The starting design is a 72-residue minibinder with three helices, set against a LuxR C-terminal-related transcriptional regulator. Every structure here is a prediction, and every binding outcome is inferred from those predictions rather than measured.

Target sequence: MFIFNLRSGVCNQTYLHGITLSLNEMLTHNPDWSYRLLCHGNPTHEKPHLTVLDFTSCTSLEQMRPDEYELLTNENGHRLLLLVHADQGKVIGPLIRDYTCSLLNIHEHIFQARDIVEASLCKRRYISPSIEQSRQRLPSIAEHIPFTNAETKVLEHMKKGKNGVQIAKLLFRSQKTISSHKRNIMKKLDVKDDFHLKVKILQCHI

Starting design: GESRYLYSNEKVRERFEEIDALMESGSLSRRQLAEARFLYNVASHLVAKGNPELREDVEDFGDDFLAYVRSQ

The predicted pose of the binder on its target:
Amino acid sequence: MFIFNLRSGVCNQTYLHGITLSLNEMLTHNPDWSYRLLCHGNPTHEKPHLTVLDFTSCTSLEQMRPDEYELLTNENGHRLLLLVHADQGKVIGPLIRDYTCSLLNIHEHIFQARDIVEASLCKRRYISPSIEQSRQRLPSIAEHIPFTNAETKVLEHMKKGKNGVQIAKLLFRSQKTISSHKRNIMKKLDVKDDFHLKVKILQCHI
Amino acid sequence: GESRYLYSNEKVRERFEEIDALMESGSLSRRQLAEARFLYNVASHLVAKGNPELREDVEDFGDDFLAYVRSQ
């Protein structure tokens, strides 16, 4: 009999109930398994196979508590599952880049507890498909970088392949005004010329 | 074991009842709405895969929840 030890740091029990419901379904196909919910502050010395934390309200990793940071950075960081929204790019990007934790998008239409459990036990990382798809395209820079309204309009037309002359006509502005907006966009994207700007637009879903 | 298995289903039913009350009173927050959507999606998926123990609970809750979401 194998006992899967689950620990929750989730303040609201609703997410925990959904996760344990999915675990129970997985266990109906694995009769030699069961799970145990480790109590918060439980004095037992059993190490959790999976720890769940709710990061859906997190706006910056700087707000992370010291105990959460320790969980993320120790040798068992792969046993940490963070609940997130897919639109938390400022948090998700650094989590994927700098840590080994798993990420579950709470709005993921379908997930399987088997994939999460297998990842935690095998030192692998589970990342929700919606997040993984966004990772294969570089994170949207427009979501991270505060463009002005004028810069946003220029960028939208550049995504459609319009040149500066065409954009100037469409927006009823001079070419010099459009060039100024392009330079500001390029500065914010940290690109040095029109070629690299075009590459950035094509490779990044901005 | 056995008791934890049954206990999880009971907690889901209790939470559905709590959310129902919040919907009736008009007090459901955006966070609670997201939580309810997550729980409903998970439970509905498992019922669709042939888990009969929550079928009635999911159907009863779903009628109210989907109507609530559309009214928002």

The binder's second helix lies along a target helix, with Phe38, Leu39, Val42 and Leu46 covering the stretch from target Thr14 to Glu25. At one end, binder Glu35 hydrogen-bonds to target Asn12, and binder Arg31 forms a salt bridge with target Asp54. The first helix runs alongside, while the third contributes Leu54. Below, residues belong to the binder unless marked as the target's.

The first variant puts arginine in place of Ser8 and Ala43, threonine in place of Ala36 and phenylalanine in place of Leu46. Ser8 hydrogen-bonds to target Thr20 and Asn24, Leu46 rests on target Leu21 and Glu25, and both alanines graze the surface. Predicted binding is far weaker. No reliable placement emerges, perhaps because the larger side chains crowd the interface.

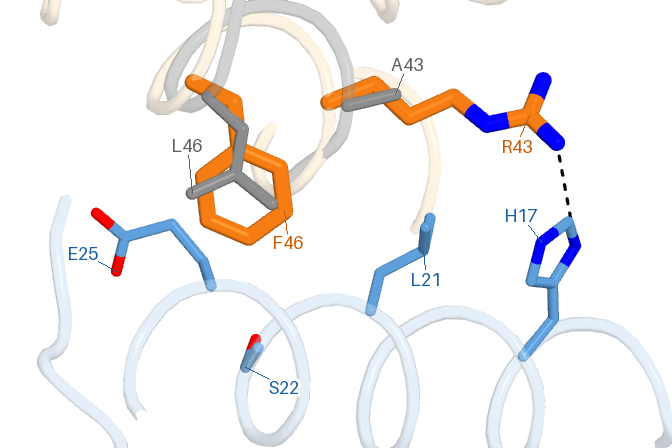
Phenylalanine in place of Leu46 and arginine in place of Ala43 near target Leu21 and Glu25, with old side chains gray, new ones orange and target residues blue. Here and below, any dashes link polar atoms that lie close in one sampled model; the text goes by what most predictions agree on, which may be fewer bonds.

Next come arginine in place of Leu6 and tyrosine in place of Leu66, on the first and third helices. Neither leucine has a lasting target contact. Predicted binding is stronger, making this the current lead. The binder shifts, and Tyr66 hydrogen-bonds to the backbone of target Met158 while touching target Gly161 and Leu202. Tyr40 gains contacts nearby, though Arg31 loses its salt bridge. Arg6 stays unengaged, so the tyrosine's ring and hydroxyl are a plausible but unisolated cause.

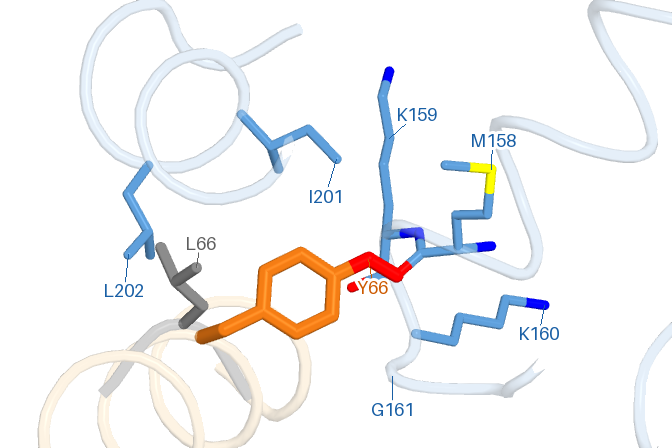
Tyrosine in place of Leu66 near target Met158, Gly161 and Leu202, with the old binder overlaid on the new pose.

That lead receives methionine in place of Arg4, leucine in place of Val42 and isoleucine in place of Glu59. Arg4 touches target Leu27, Val42 meets target Gly18 and Phe111, and Glu59 lies against target Phe195. The result is weaker predicted binding, with no dependable pose. A glycine lets a neighboring helix come very close, so leucine may be too long here.

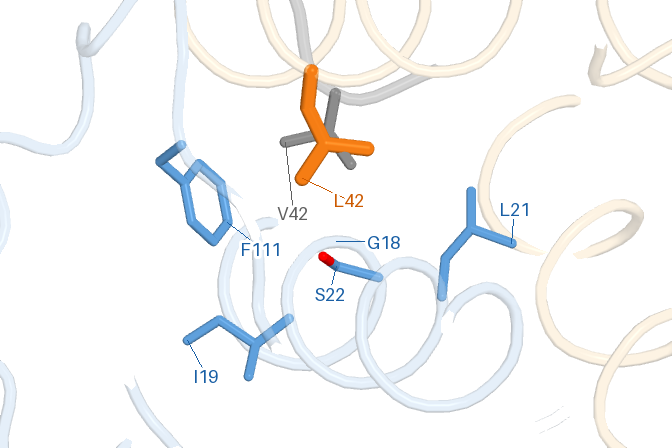
Leucine in place of Val42, facing target Gly18 and Phe111.

Another variant has serine in place of Lys11, lysine in place of Arg31 and phenylalanine in place of Tyr40. Lys11 leans on target His17, Arg31 hydrogen-bonds to target Ser57, and Tyr40 contacts target Val199 and Leu202. Binding is predicted to be much weaker. The placement is uncertain; losing lysine's reach, arginine's branched hydrogen-bonding tip or tyrosine's hydroxyl could each matter.

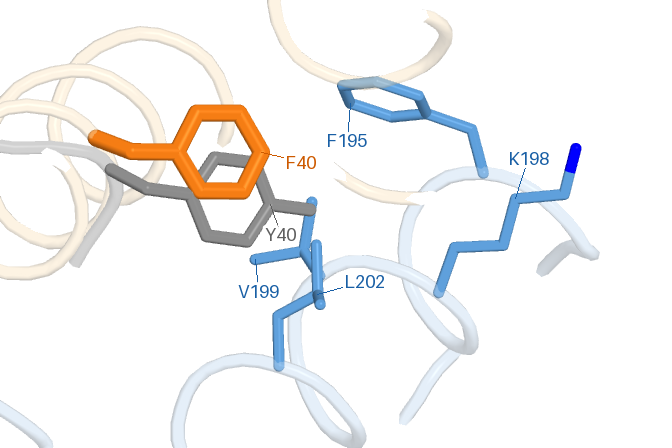
Phenylalanine in place of Tyr40, beside target Val199 and Leu202.

Phenylalanine in place of Asn9 comes with isoleucine in place of Arg15 and Val58, and glycine in place of Ala34. Arg15 hydrogen-bonds to target Thr14, Val58 touches target Phe195, and the others make glancing contact. Predicted binding comes out weaker. Phe9 reaches target Leu21 and Ile15 meets target Thr14 and His17, but the hydrogen bond disappears, as do contacts at positions 40, 54 and 58. The new nonpolar contacts apparently fail to compensate.

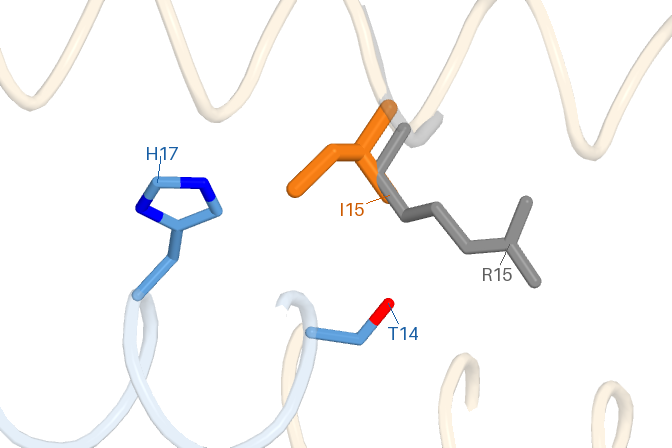
Isoleucine in place of Arg15, near target Thr14 and His17.

The next pair is asparagine in place of Tyr5, which covers target Asn24, Glu25 and Thr28, and isoleucine in place of Leu54, which touches target Leu21. Predicted binding is essentially unchanged, and the lead stays. Both replacements only brush the target, suggesting that the original contacts contribute little.

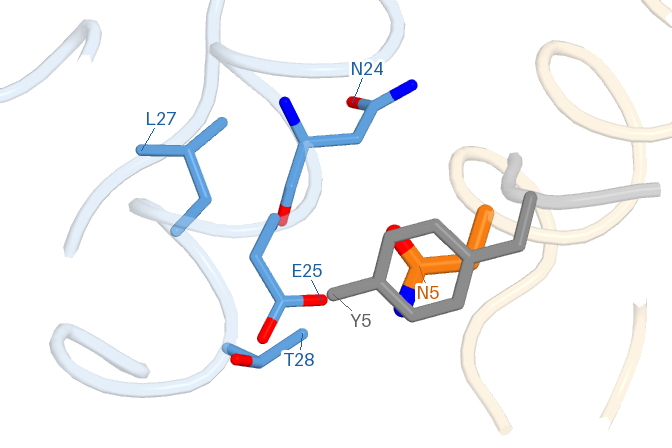
Asparagine in place of Tyr5, near target Asn24 and Thr28.

A broader variant puts threonine in place of Tyr40, phenylalanine in place of Val42, serine in place of His45 and glutamate in place of Ala67. Tyr40 meets target Val199 and Leu202, Val42 sits over target Gly18, His45 skims the loop around target Phe111, and Ala67 has no regular partner. Much weaker predicted binding follows, without a trustworthy pose. Extra bulk at position 42 is again one suspect.

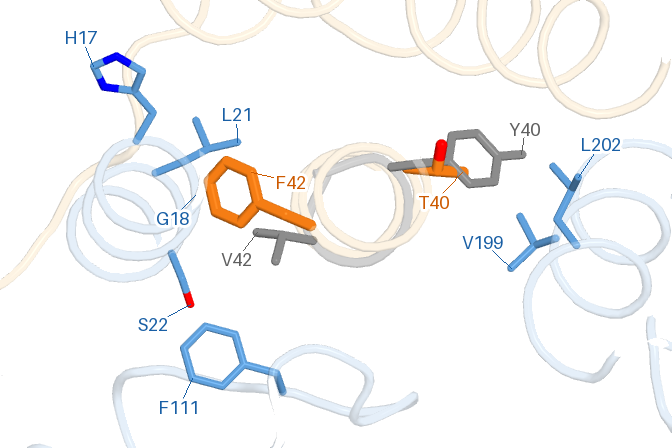
Phenylalanine in place of Val42 and threonine in place of Tyr40, overlaid on the earlier pose near target Gly18, Phe111 and Leu202.

Then comes tyrosine in place of both Glu35 and Arg70. Glu35 hydrogen-bonds to target Asn12 and Thr14, while Arg70 touches target Lys160. Predicted binding is far weaker. The binder cannot be placed reliably, possibly because a bulky ring cannot reproduce the carboxylate's hydrogen bonds.

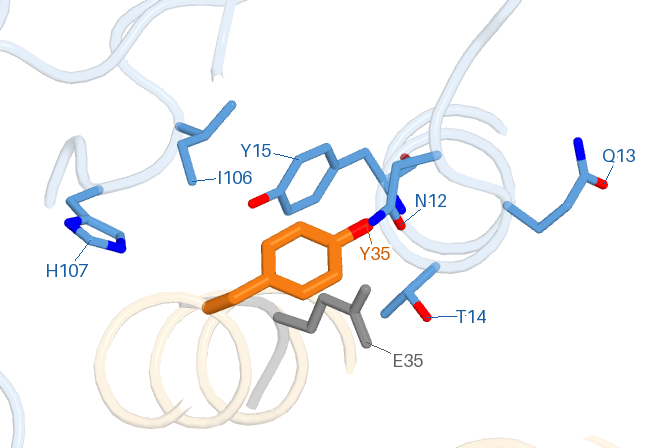
Tyrosine in place of Glu35, overlaid on the earlier pose near target Asn12 and Thr14.

Asparagine in place of Phe38 is paired with leucine in place of Phe65. The first ring nestles among target Tyr15, Gly18 and Ile106, and the second touches target Leu202. This variant's predicted binding is much weaker, and its pose is unresolved. A small polar amide probably fills the nonpolar site at position 38 poorly, though Leu65 may share responsibility.

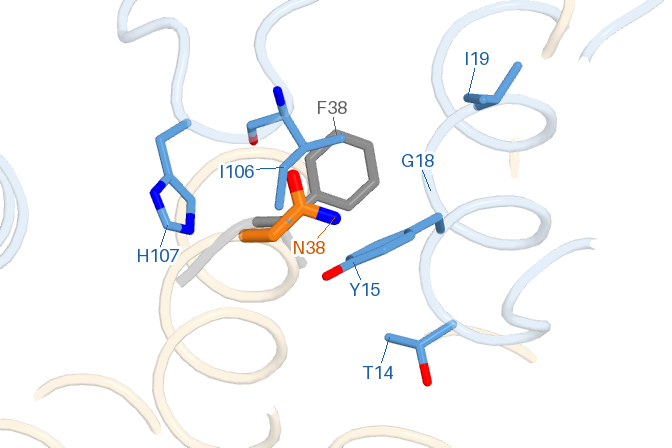
Asparagine in place of Phe38, overlaid on the earlier pose near target Tyr15 and Ile106.

The following variant has arginine in place of Tyr40, isoleucine in place of Gly62 and leucine in place of Tyr66. Both tyrosines touch target Leu202, Tyr66 also bonds to the target backbone, and Gly62 has no consistent contact. Predicted binding becomes far weaker. No convincing pose forms, perhaps because both rings are lost while charge and bulk arrive beside a nonpolar patch.

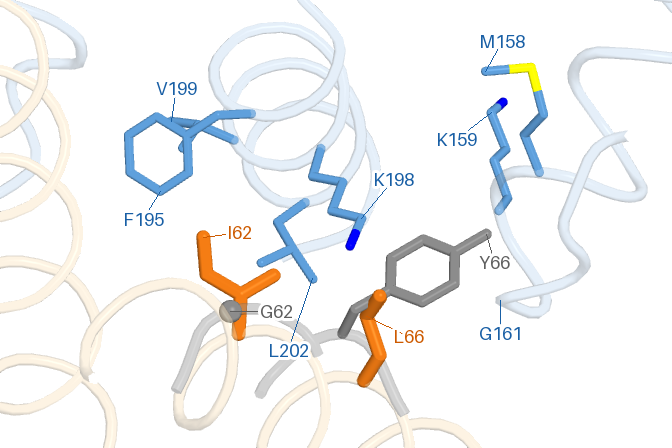
Leucine in place of Tyr66 and isoleucine in place of Gly62, near target Met158, Phe195 and Leu202.

Next are glutamine in place of Gly1, valine in place of Leu46, and alanine in place of Ser44 and Pro52. Ser44 touches target Phe195, Leu46 meets target Leu21 and Glu25, and the other two lack lasting contacts. Predicted binding is far stronger, and all four changes enter the current lead. Val46 keeps the same partners, Arg31 regains its salt bridge, and His45 settles against target Ile110 and Gln112. Gln1, Ala44 and Ala52 have no regular partners. The shorter valine may let the helix seat better, or the alanines may steady the fold.

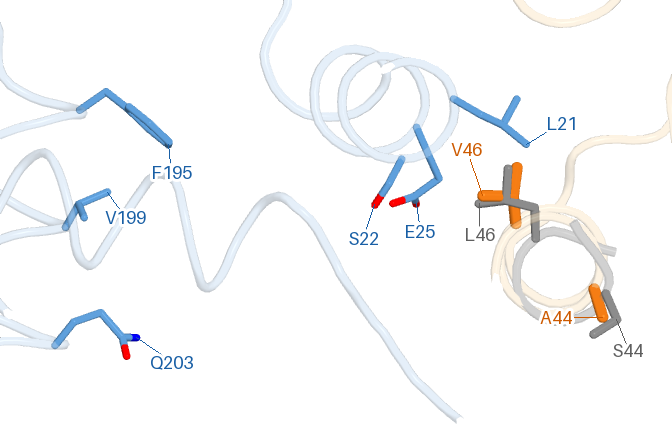
Valine in place of Leu46 and alanine in place of Ser44, near target Leu21, Glu25 and Phe195.

On this lead, alanine goes in place of Lys11, which touches target His17, and valine in place of Phe38, which meets target Tyr15, Gly18 and Ile106. Binding is predicted to be far weaker, with no reliable placement. Valine is nonpolar, so position 38 may need size as well, although the shortened residue 11 clouds that reading.

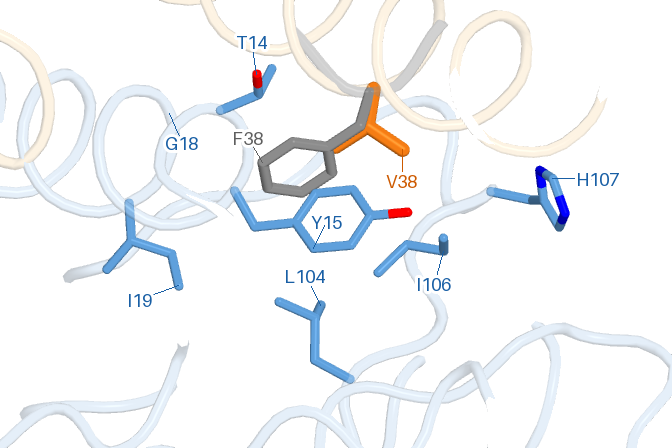
Valine in place of Phe38, overlaid on the earlier pose near target Tyr15, Gly18 and Ile106.

Another variant puts threonine in place of Ser29, aspartate in place of Ala34 and lysine in place of Arg37. Ser29 sits in a loop without a steady partner, while Ala34 and Arg37 graze the surface around target His107. Stronger predicted binding makes this the current lead. Asp34 hydrogen-bonds to target His85 and His107, Lys37 lies against the latter, and Thr29 remains unengaged. Histidines can donate hydrogen bonds to a carboxylate, a plausible benefit, though Asp34 is not tested alone.

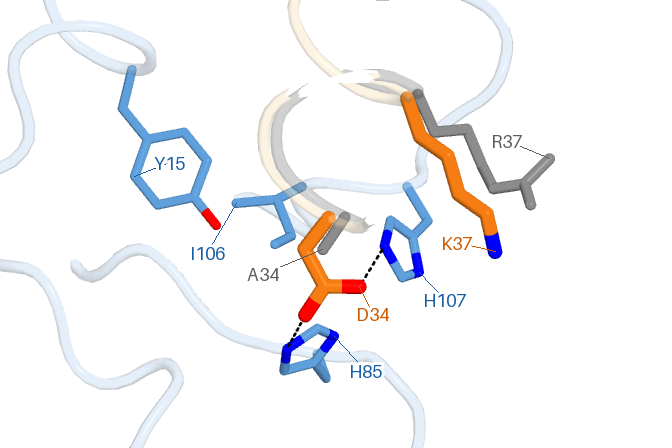
Aspartate in place of Ala34 and lysine in place of Arg37, beside target His85 and His107.

Alanine in place of Arg15 comes with serine in place of Ala48. Arg15 hydrogen-bonds to target Thr14, whereas Ala48 has no lasting contact. Predicted binding is weaker. Ala15 only brushes target His17 and Leu21, and the binder shifts: Glu18 bonds to target Thr14, while Arg4 loses its hold on target Tyr35. As with the earlier isoleucine, losing arginine's long polar reach may be the cost.

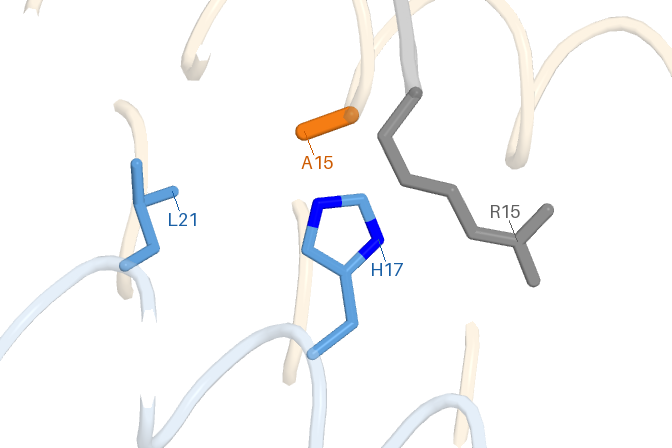
Alanine in place of Arg15 near target His17 and Leu21, with the old binder overlaid on the new pose.

Then come histidine in place of Gln1, leucine in place of Lys11, alanine in place of Arg31 and arginine in place of Glu35. Gln1 skims target Ser34, Lys11 touches target His17, Arg31 pairs with target Asp54, and Glu35 bonds to target Asn12 and Thr14. Predicted binding is much weaker. The pose is indeterminate, plausibly because two polar anchors vanish together.

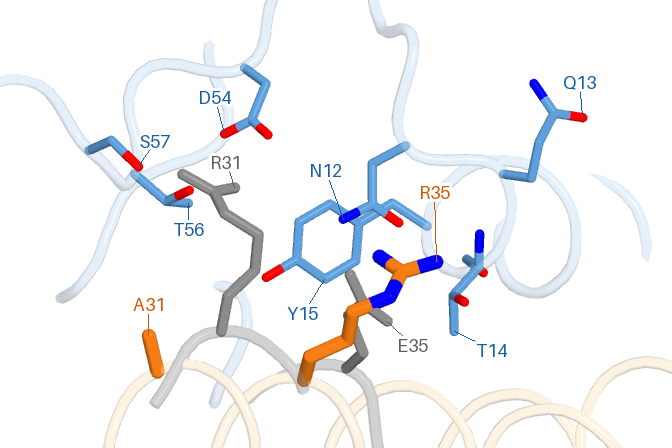
Arginine in place of Glu35 and alanine in place of Arg31, overlaid on the earlier pose near target Asn12 and Asp54.

Isoleucine in place of Glu35 is joined by arginine in place of Lys49. Glu35 holds target Asn12 and Thr14, and Lys49 rests against target Glu25. The outcome is far weaker predicted binding, without a dependable pose. Arginine preserves the charge at position 49, so suspicion leans toward isoleucine, whose side chain cannot hydrogen-bond.

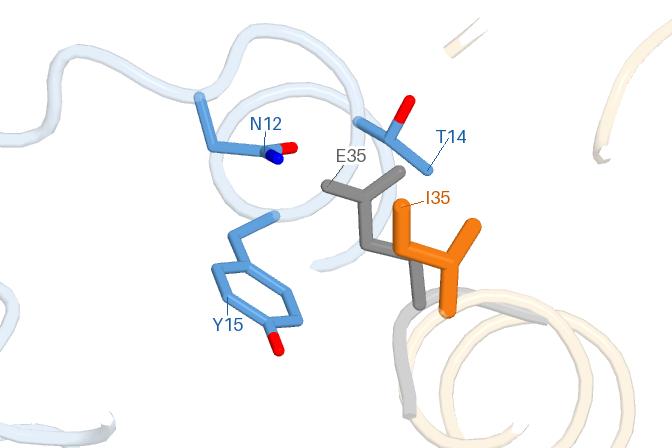
Isoleucine in place of Glu35, near target Asn12, Thr14 and Tyr15.

The best design overall is the lead carrying Gln1, Arg6, Thr29, Asp34, Lys37, Ala44, Val46, Ala52 and Tyr66. Its predicted binding is far stronger than the starting design's, and its interface is modelled with confidence.

Final design: QESRYRYSNEKVRERFEEIDALMESGSLTRRQLDEAKFLYNVAAHVVAKGNAELREDVEDFGDDFYAYVRSQ

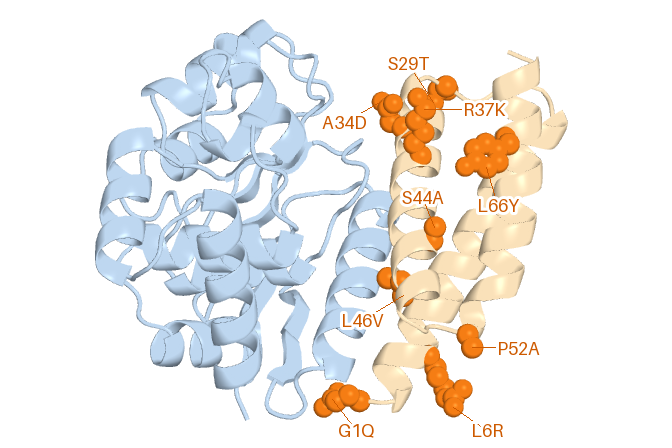
The final complex, with the target pale blue, the binder pale orange and side chains that differ from the start as orange spheres.

Against this target, the predictions favor a second helix with a closely fitted nonpolar center: a large ring at 38 against target Tyr15 and Ile106, and compact valines at 42 and 46, over target Gly18 and Leu21. Around it they favor polar partners, with Arg31 for target Asp54, Asp34 for target His85 and His107, and Glu35 for target Asn12 and Thr14. On the first helix they favor keeping the long, basic Lys11 and Arg15. Positions 5 and 54 look more tolerant, and Tyr66, despite arriving with a gain, is not among the final contacts.

Because every variant combines changes, these preferences are inferences. They argue against extra bulk at 42 or 46, a smaller residue at 38, and giving up the carboxylate at 35.